Substitutions in a minibinder against a Staphylococcus epidermidis phage integrase SAM-like domain

The starting design was a 93-residue minibinder directed at a phage integrase SAM-like domain-containing protein from Staphylococcus epidermidis. All structures and outcomes here were computed, with each effect judged by comparing modelled interfaces, and none was measured.

Target sequence: MLLKNESSLASWIDKYLEVYRKDKISNSTYQNELFIKNRILRYFGKVLIKDITPIMYQQFLNWLKEENYARSTANQSRLLLNNVLKKAYMQGAIETNLSTDCMLPYYKPQKNTMVRSK

Starting binder: SNLDKVQRALALLEEKGIDFGASIVRQPDAPGGFAKLDYLELKLVPGVDDAIREIAEMGFPLEITYEEENPESVYVWADTLLTIEQAEELISQ

This is the structural model for those sequences.
């Protein structure tokens, strides 16, 4: 019987960050990726990686917009999760490469803090 | 650094005479946190396509959109992480 935590999305993200990121990027970038992990897990919780479907992934991307994240923040969440899911697919933990075909929803450009041409 | 990369892109746009706006946002779930360059709003003038290509070559993961309500501009989603200090330096310029 497989242990839940060893098959969970959370454990796969932790392994990805430890193996591929921690010693390869700056500490500040690594801390940002820990925030991204927490954001992903706020939505997915204790889900097993094999139970994630393309529809669930698209719903996550839509949820990021509903939570008022900027497009760039949502996209960074998508990129981290794509890398984790790709590794899981290549190692045979999931049968579908979920990192393809999901799209960020439409974001209207917002006039936040703007740096303008002179 | 990402600050240098953003400054080079903005300097290129100034050199080419392309009016722009660069949208800077804070990341809301990071205490003390980070900011991002979200997008560049570029005036649709001759040479803007070449400028976008040159900016992409600097290593920006660019996506391009248009808004019907602002047909004079193109939106280039740059998605570039900055520290708060780097963002403040850009804003103060």
């Amino acid at each position: 019987m497989l242990l839940k935590n060893e098959s969970s999305l959370a454990s796969w993200i932790d392994k990805y960050l430890e193996v591929y990121r921690k010693d390869k990027i700056s500490n500040s970038t690594y801390q940002n990726e820990l925030f991204i992990k927490n954001r992903i897990l706020r939505y997915f919780g204790k889900v097993l990686i094999k139970d994630i479907t393309p529809i669930m992934y698209q719903q996550f991307l839509n949820w990021l917009k509903e939570e008022n994240y900027a497009r760039s923040t949502a996209n960074q969440s998508r990129l981290l999760l794509n890398n984790v899911l790709k590794k899981a697919y290549m190692q045979g933990a999931i049968e579908t490469n979920l990192s393809t075909d999901c799209m960020l929803p439409y974001y209207k450009p917002q006039k936040n803090t703007m740096v303008r041409s002179k | 650094s990402n600050l240098d990369k953003v400054q080079r892109a903005l300097a290129l746009l100034e050199e080419k005479g392309i009016d722009f706006g660069a949208s800077i946002v804070r990341q809301p779930d990071a205490p003390g946190g980070f900011a991002k360059l979200d997008y560049l709003e570029l005036k649709l003038v001759p040479g803007v396509d070449d400028a976008i290509r040159e900016i992409a070559e600097m290593g920006f993961p660019l996506e391009i959109t248009y808004e019907e309500e602002n047909p004079e501009s193109v939106y280039v989603w740059a998605d570039t992480l900055l520290t708060i200090e780097q963002a403040e330096e850009l804003i103060s310029q």

The binder's first strand lay along the target's C-terminal stretch, with Phe20, Ala22 and Ile24 making backbone hydrogen bonds to target Ser117, Val115 and Thr113. The following loop and second strand faced the target helices bearing Asn32, Phe35, Arg39, Ser72 and Gln76. Binder Tyr39, Glu67, Tyr75 and Trp77 gathered around target Pro109. Every substitution was made in the binder, on the best design so far, called the current lead.

Asp38Tyr made predicted binding much weaker. On the second strand, Asp38 had hydrogen-bonded to target Ser72, including its backbone. The variant could not be placed reliably, so its contacts were unknown, but a large ring was probably a poor replacement for a compact carboxylate. The starting design remained the current lead.

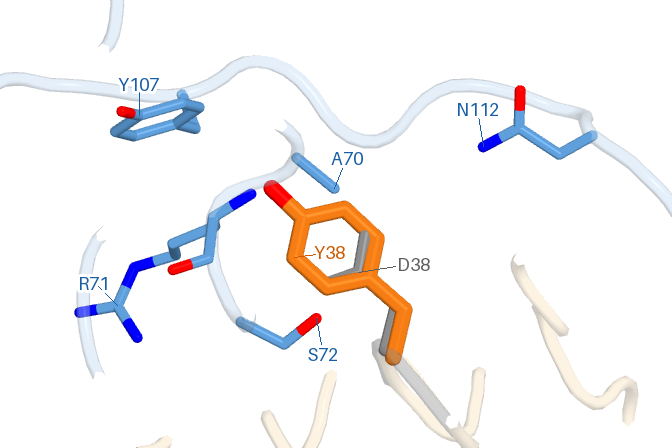
Asp38Tyr laid onto the earlier pose near target Arg71 and Ser72, with the old side chain gray, the new one orange and target residues blue. Here and below, any dashes link polar atoms that lie close in one sampled model; the text goes by what most predictions agree on, which may be fewer bonds.

The complex bearing Leu81Val was predicted to be looser than that of the current lead. Leu81, on the fifth strand, had rested against target Asn32. Valine is shorter and may have lacked the reach, although the modelled placement was too uncertain to show this. Leucine was kept.

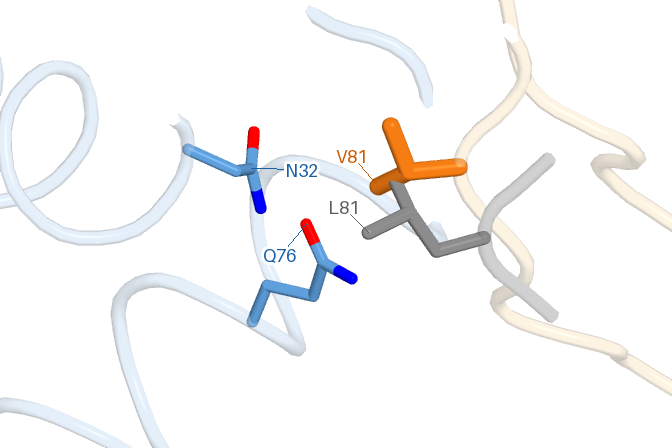
Leu81Val with target Asn32 and Gln76.

At a first look, Phe20Arg with Glu69Gln seemed to hurt modelled binding badly. Phe20 had lain against target Arg116 and Ser117, while Glu69, in a loop, had formed a salt bridge with target Lys108. The pair put a positive charge near an arginine and removed a negative one near a lysine, either of which could have been costly. No dependable arrangement emerged, and neither substitution was retained.

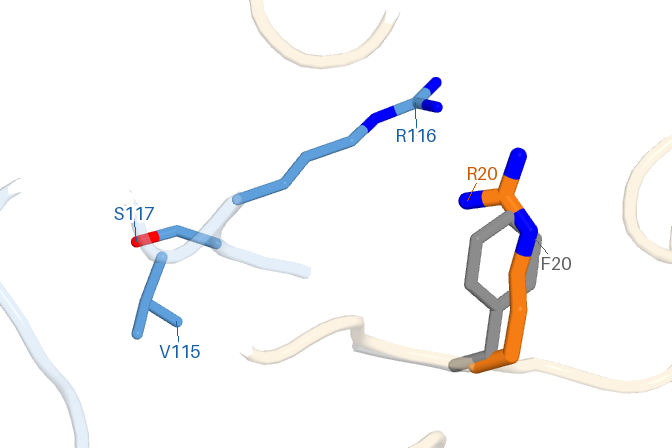
Phe20Arg with target Val115, Arg116 and Ser117.

Compared with the current lead, the binder carrying Lys36Tyr showed a gain in predicted affinity. On the second strand, Lys36 had touched target Ser72, Thr73 and Gln76, hydrogen-bonding to the last. Tyrosine kept only the Ser72 contact. Elsewhere, binder Arg26 gained a hydrogen bond to target Thr113 and binder Asp79 a salt bridge to target Arg71, while some contacts in and near the loop lapsed. The ring's own contacts did not explain the gain, which may have come from this resettling. This design became the current lead.

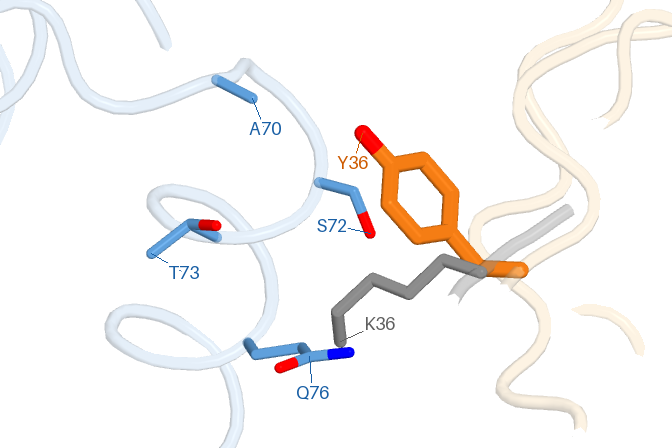
Lys36Tyr with target Ser72, Thr73 and Gln76.

Gln7Lys with Gln27Glu made predicted binding stronger. Position 7, on the first helix, had no lasting target contact before or after. In the loop, Gln27 had also lacked one in the current lead, whereas Glu27 formed a salt bridge with target Arg39. That charge pairing was the likelier cause, although the substitutions were not tested separately. Both were carried forward.

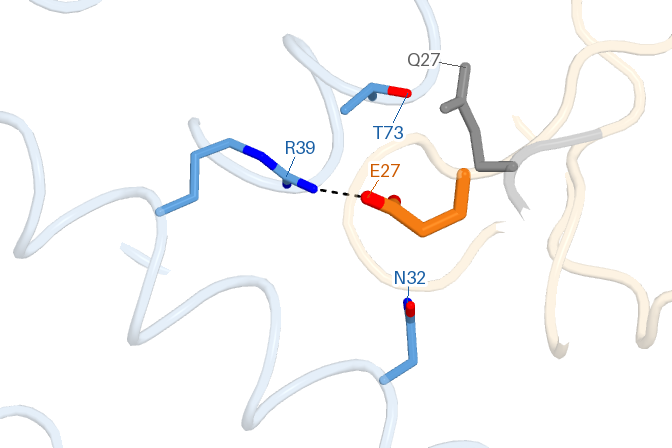
Gln27Glu with target Asn32, Arg39 and Thr73, the old binder laid onto the new pose.

With Pro28Lys, the modelled complex was much tighter than with the current lead. The loop proline had leaned on target Tyr69 and Thr73. Lysine stayed against Tyr69 and added a hydrogen bond to the backbone of target Glu67. Nearby, binder Glu27 gained a hydrogen bond to target Thr73, and binder Asp29 settled against target Tyr69. A long side chain with a donor at its tip, perhaps helped by a freer backbone, appeared to suit this edge. This design became the current lead.

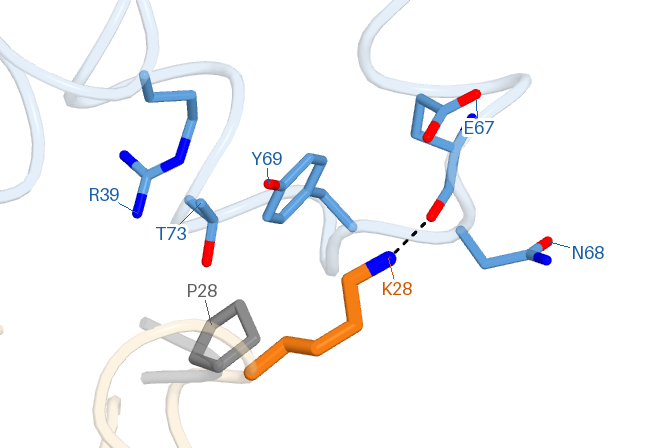
Pro28Lys with target Glu67, Tyr69 and Thr73.

The reversal Tyr36Lys seemed to hurt predicted binding severely. In the current lead, Tyr36 now hydrogen-bonded to target Asn32 and lay across Ser72, Thr73 and Gln76. Lysine covered the same patch but bonded to Gln76 in place of Asn32, and binder Asp79 lost its salt bridge to target Arg71 and its hydrogen bond to Ser72. That salt bridge had arrived with tyrosine and now left with it, suggesting that the ring helped position its neighbours. Tyrosine stayed.

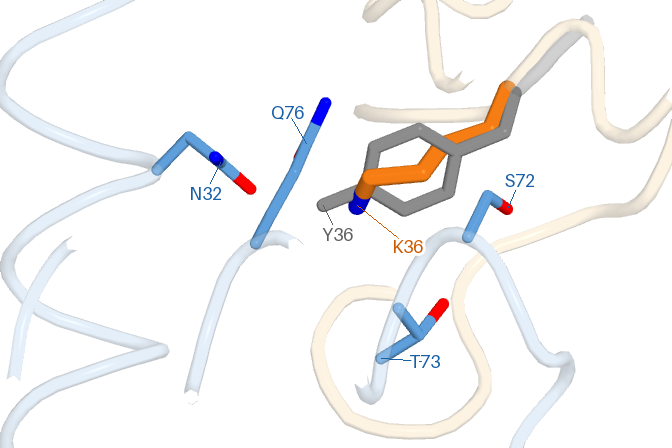
Tyr36Lys with target Asn32, Ser72, Thr73 and Gln76.

Relative to the current lead, the binder carrying Lys5Val and Leu81Val showed a large loss of predicted affinity. Position 5, on the first helix, made no steady contact in either form. Val81 touched target Gln76 instead of Asn32, while binder Tyr36 lost its bond to Asn32 and binder Phe34 lost contact with target Gln31. This agreed with the earlier valine result, though Lys5Val may have added to the loss. Both were discarded.

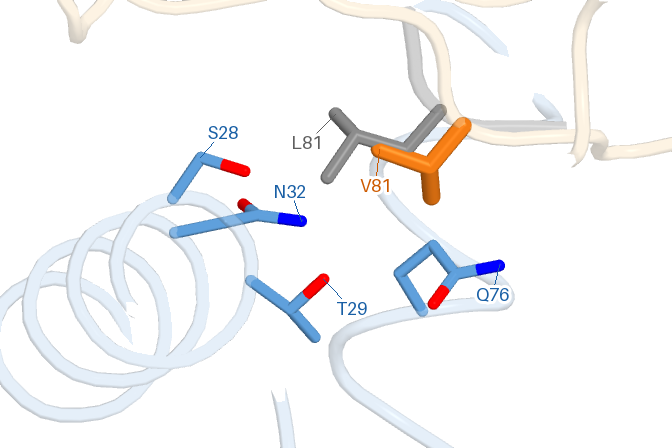
Leu81Val with target Ser28, Thr29, Asn32 and Gln76.

Phe34Gln made modelled binding weaker. On the second strand, Phe34 had spread over target Ser28, Gln31, Asn32 and Phe35, whereas glutamine reached only Asn32 and Phe35. A broad aromatic face probably covered this helix better than a narrow polar chain could. Phenylalanine was kept.

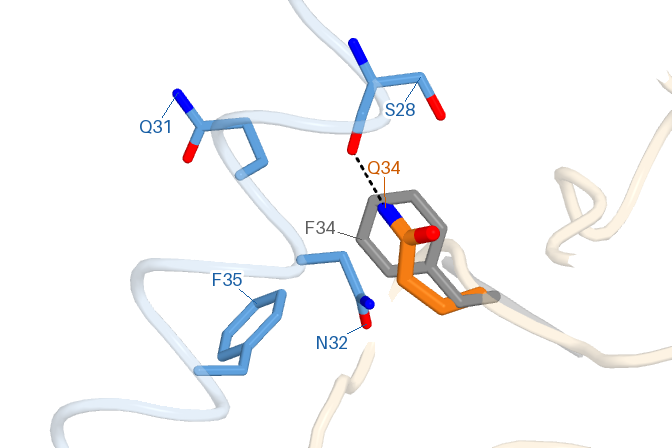
Phe34Gln with target Ser28, Gln31, Asn32 and Phe35.

The complex bearing Leu81Pro was likely looser than the current lead's, according to the prediction. Like valine, proline met target Gln76 instead of Asn32, and binder Phe34 and Tyr36 lost the same contacts as before. A new contact between binder Trp77 and target Tyr107 did not compensate. Leucine's reach appeared to matter, and it stayed.

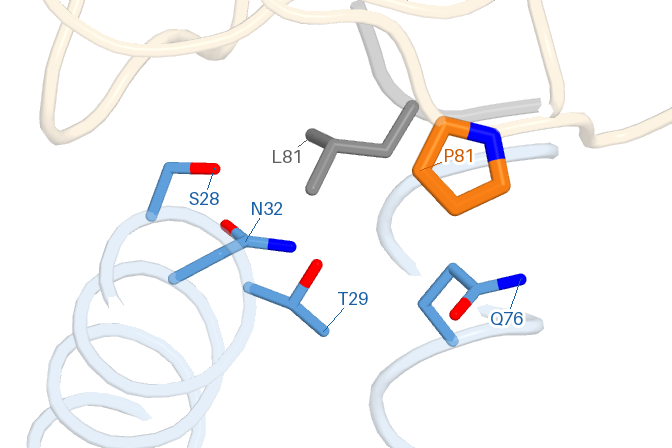
Leu81Pro with target Asn32 and Gln76.

Ile18Leu seemed neutral for predicted binding. Either residue at this loop position only grazed target Ser117, so exchanging similar hydrophobic shapes had little to alter. The current lead was unchanged.

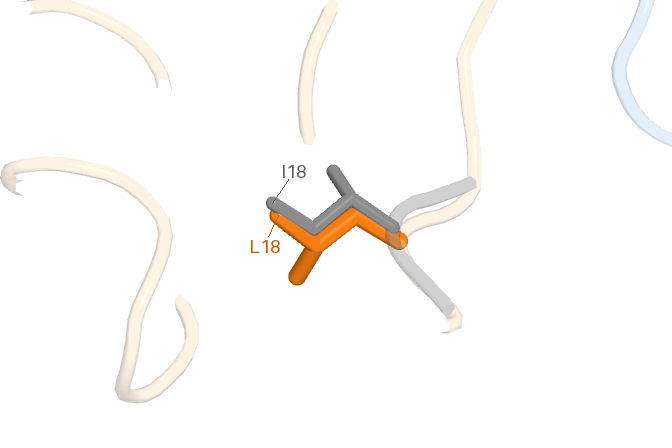
Ile18Leu, with no target residue close enough to be drawn.

Against the current lead, the binder carrying Ser23Leu and Glu27Ala showed a steep fall in predicted affinity. On the first strand, Ser23 had hydrogen-bonded to target Asn112 and touched Met114, but leucine merely brushed Val115. Ala27 gave up the salt bridge to target Arg39 and the hydrogen bond to Thr73. The binder also shifted, losing bonds to target Ser117 and Lys118. Each substitution removed a polar interaction, so the blame could not be divided, and neither was kept.

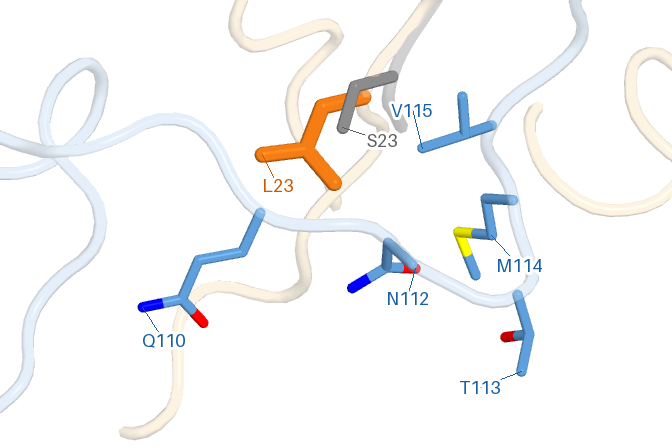
Ser23Leu with target Asn112, Met114 and Val115.

Lys28Leu made predicted binding weaker. Leucine preserved the contact with target Tyr69 but could not hydrogen-bond to the backbone of target Glu67. Since proline could not do so either, the lysine's amino group probably accounted for part of its advantage. Lysine remained.

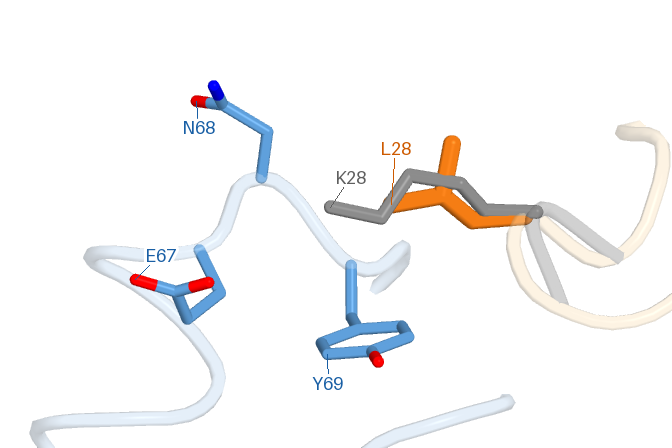
Lys28Leu with target Glu67, Asn68 and Tyr69.

With Ala30Gly, the complex was expected to be far looser than with the current lead. The methyl group of this loop alanine had sat against target Phe35, which glycine scarcely reached, although binder Pro31 picked up contact with the ring. The loss was large for so small a group, and added loop flexibility may have contributed. Alanine was retained.

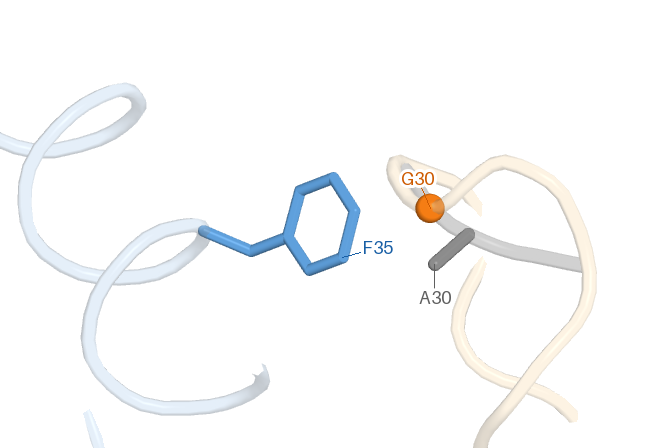
Ala30Gly with target Phe35.

Tyr39Thr with Leu90Met seemed to hurt modelled binding. On the second strand, Tyr39 had lain against target Pro109 and Gln110 and bonded to the Gln110 backbone, whereas the shorter threonine kept only Pro109. Met90, on the third helix, made fuller contact with target Val115 than leucine had. The strand pairing also changed, with binder Ile24 losing its backbone bond to target Thr113 and binder Ala22 gaining one to Met114. Neither substitution could be blamed alone, and both were dropped.

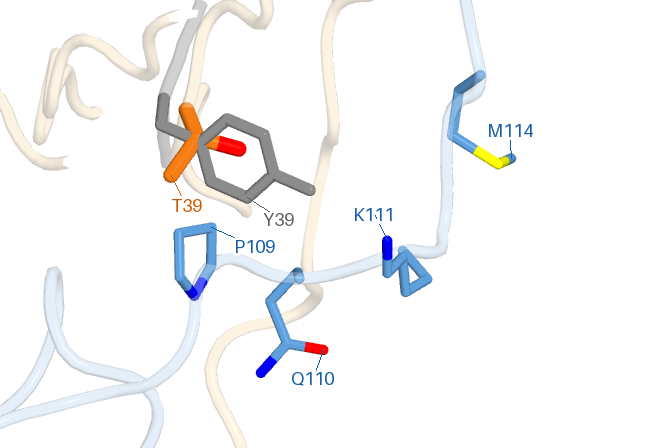
Tyr39Thr with target Pro109, Gln110 and Met114.

In comparison with the current lead, the binder carrying Ala22Glu and Glu67Leu showed a loss of predicted affinity. Position 22 lost its backbone bond to target Val115, perhaps because a longer, charged side chain disturbed the paired strands. In the binder's loop, Leu67 touched target Lys108 and Pro109 but lacked the glutamate's hydrogen bond to Tyr106. Binder Glu14 also let go of the target's tail. Either substitution could have been responsible, and the current lead stood.

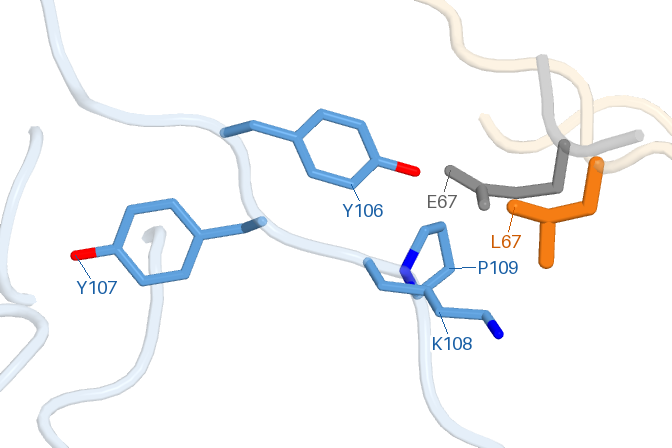
Glu67Leu with target Tyr106, Lys108 and Pro109.

Asp38Trp made predicted binding much weaker. Tryptophan hardly contacted target Ser72, losing the aspartate's hydrogen bonds, and the binder's first strand rearranged against the target's tail. Together with the tyrosine result, this suggested that the site suited a small hydrogen-bond acceptor and not a bulky ring. Aspartate stayed.

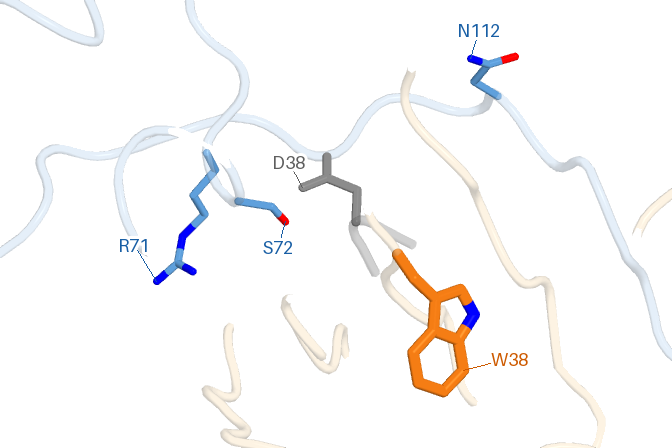
Asp38Trp with target Arg71, Ser72 and Asn112.

The modelled complex bearing Asp29Asn was far looser than that of the current lead. Asp29, in the loop, had formed a salt bridge with target Arg39 while hydrogen-bonding to and resting on target Tyr69. Asparagine only skimmed target Arg42 and Tyr69. Because the side chains are nearly the same size, the missing charge was the probable cause. The substitution was not kept.

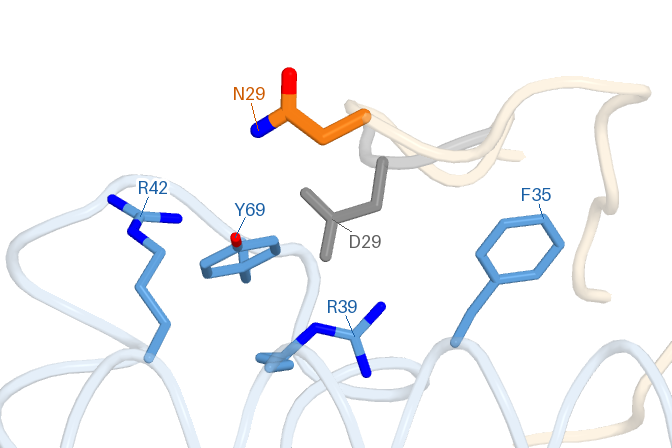
Asp29Asn with target Arg39, Arg42 and Tyr69.

Glu14Trp with Phe20Gln seemed to hurt predicted binding. On the first helix, Trp14 lay against target Ser117 and Lys118 but lacked the glutamate's bond to the Lys118 backbone. Gln20 traded the phenylalanine's packing and backbone bonds to target Ser117 for a backbone bond to Arg116, and binder Ser23 lost its contacts. The pair apparently unsettled the hold on the tail, though their separate effects were unknown. Neither was carried forward.

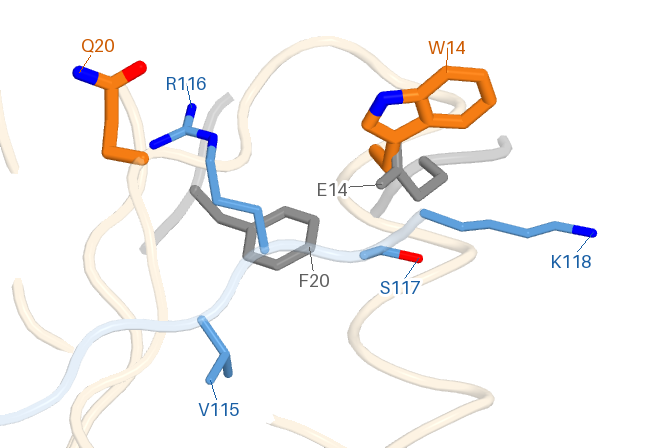
Phe20Gln and Glu14Trp with target Arg116, Ser117 and Lys118.

The best design overall was the one reached with Pro28Lys, carrying Gln7Lys, Gln27Glu, Pro28Lys and Lys36Tyr. Its interface was modelled with confidence, and its predicted binding was far stronger than that of the starting design.

Final binder: SNLDKVKRALALLEEKGIDFGASIVREKDAPGGFAYLDYLELKLVPGVDDAIREIAEMGFPLEITYEEENPESVYVWADTLLTIEQAEELISQ

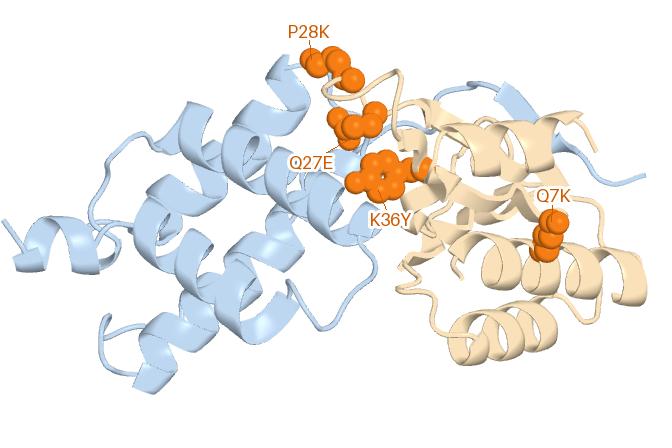
The whole final complex, with the target pale blue, the binder pale orange and side chains that differ from the start as orange spheres.

The predictions favored a binder loop matched to the target's helices: Asp29, and probably Glu27, for negative charge at target Arg39, Lys28 to lie along target Tyr69 and reach the backbone of target Glu67, and Ala30 against target Phe35. On the strands, they favored aromatic Phe34 and Tyr36 and the longer aliphatic Leu81 around target Asn32, with compact, acidic Asp38 at target Ser72. With less certainty, because the substitutions came in pairs, they favored keeping binder Glu14, Phe20, Ala22 and Ser23 along the target's C-terminal stretch and binder Tyr39, Glu67 and Glu69 beside target Tyr106 to Gln110. The changes they disfavored most clearly were bulky rings at binder position 38, loss of charge at 29, glycine at 30, lysine at 36 and shorter side chains at 81.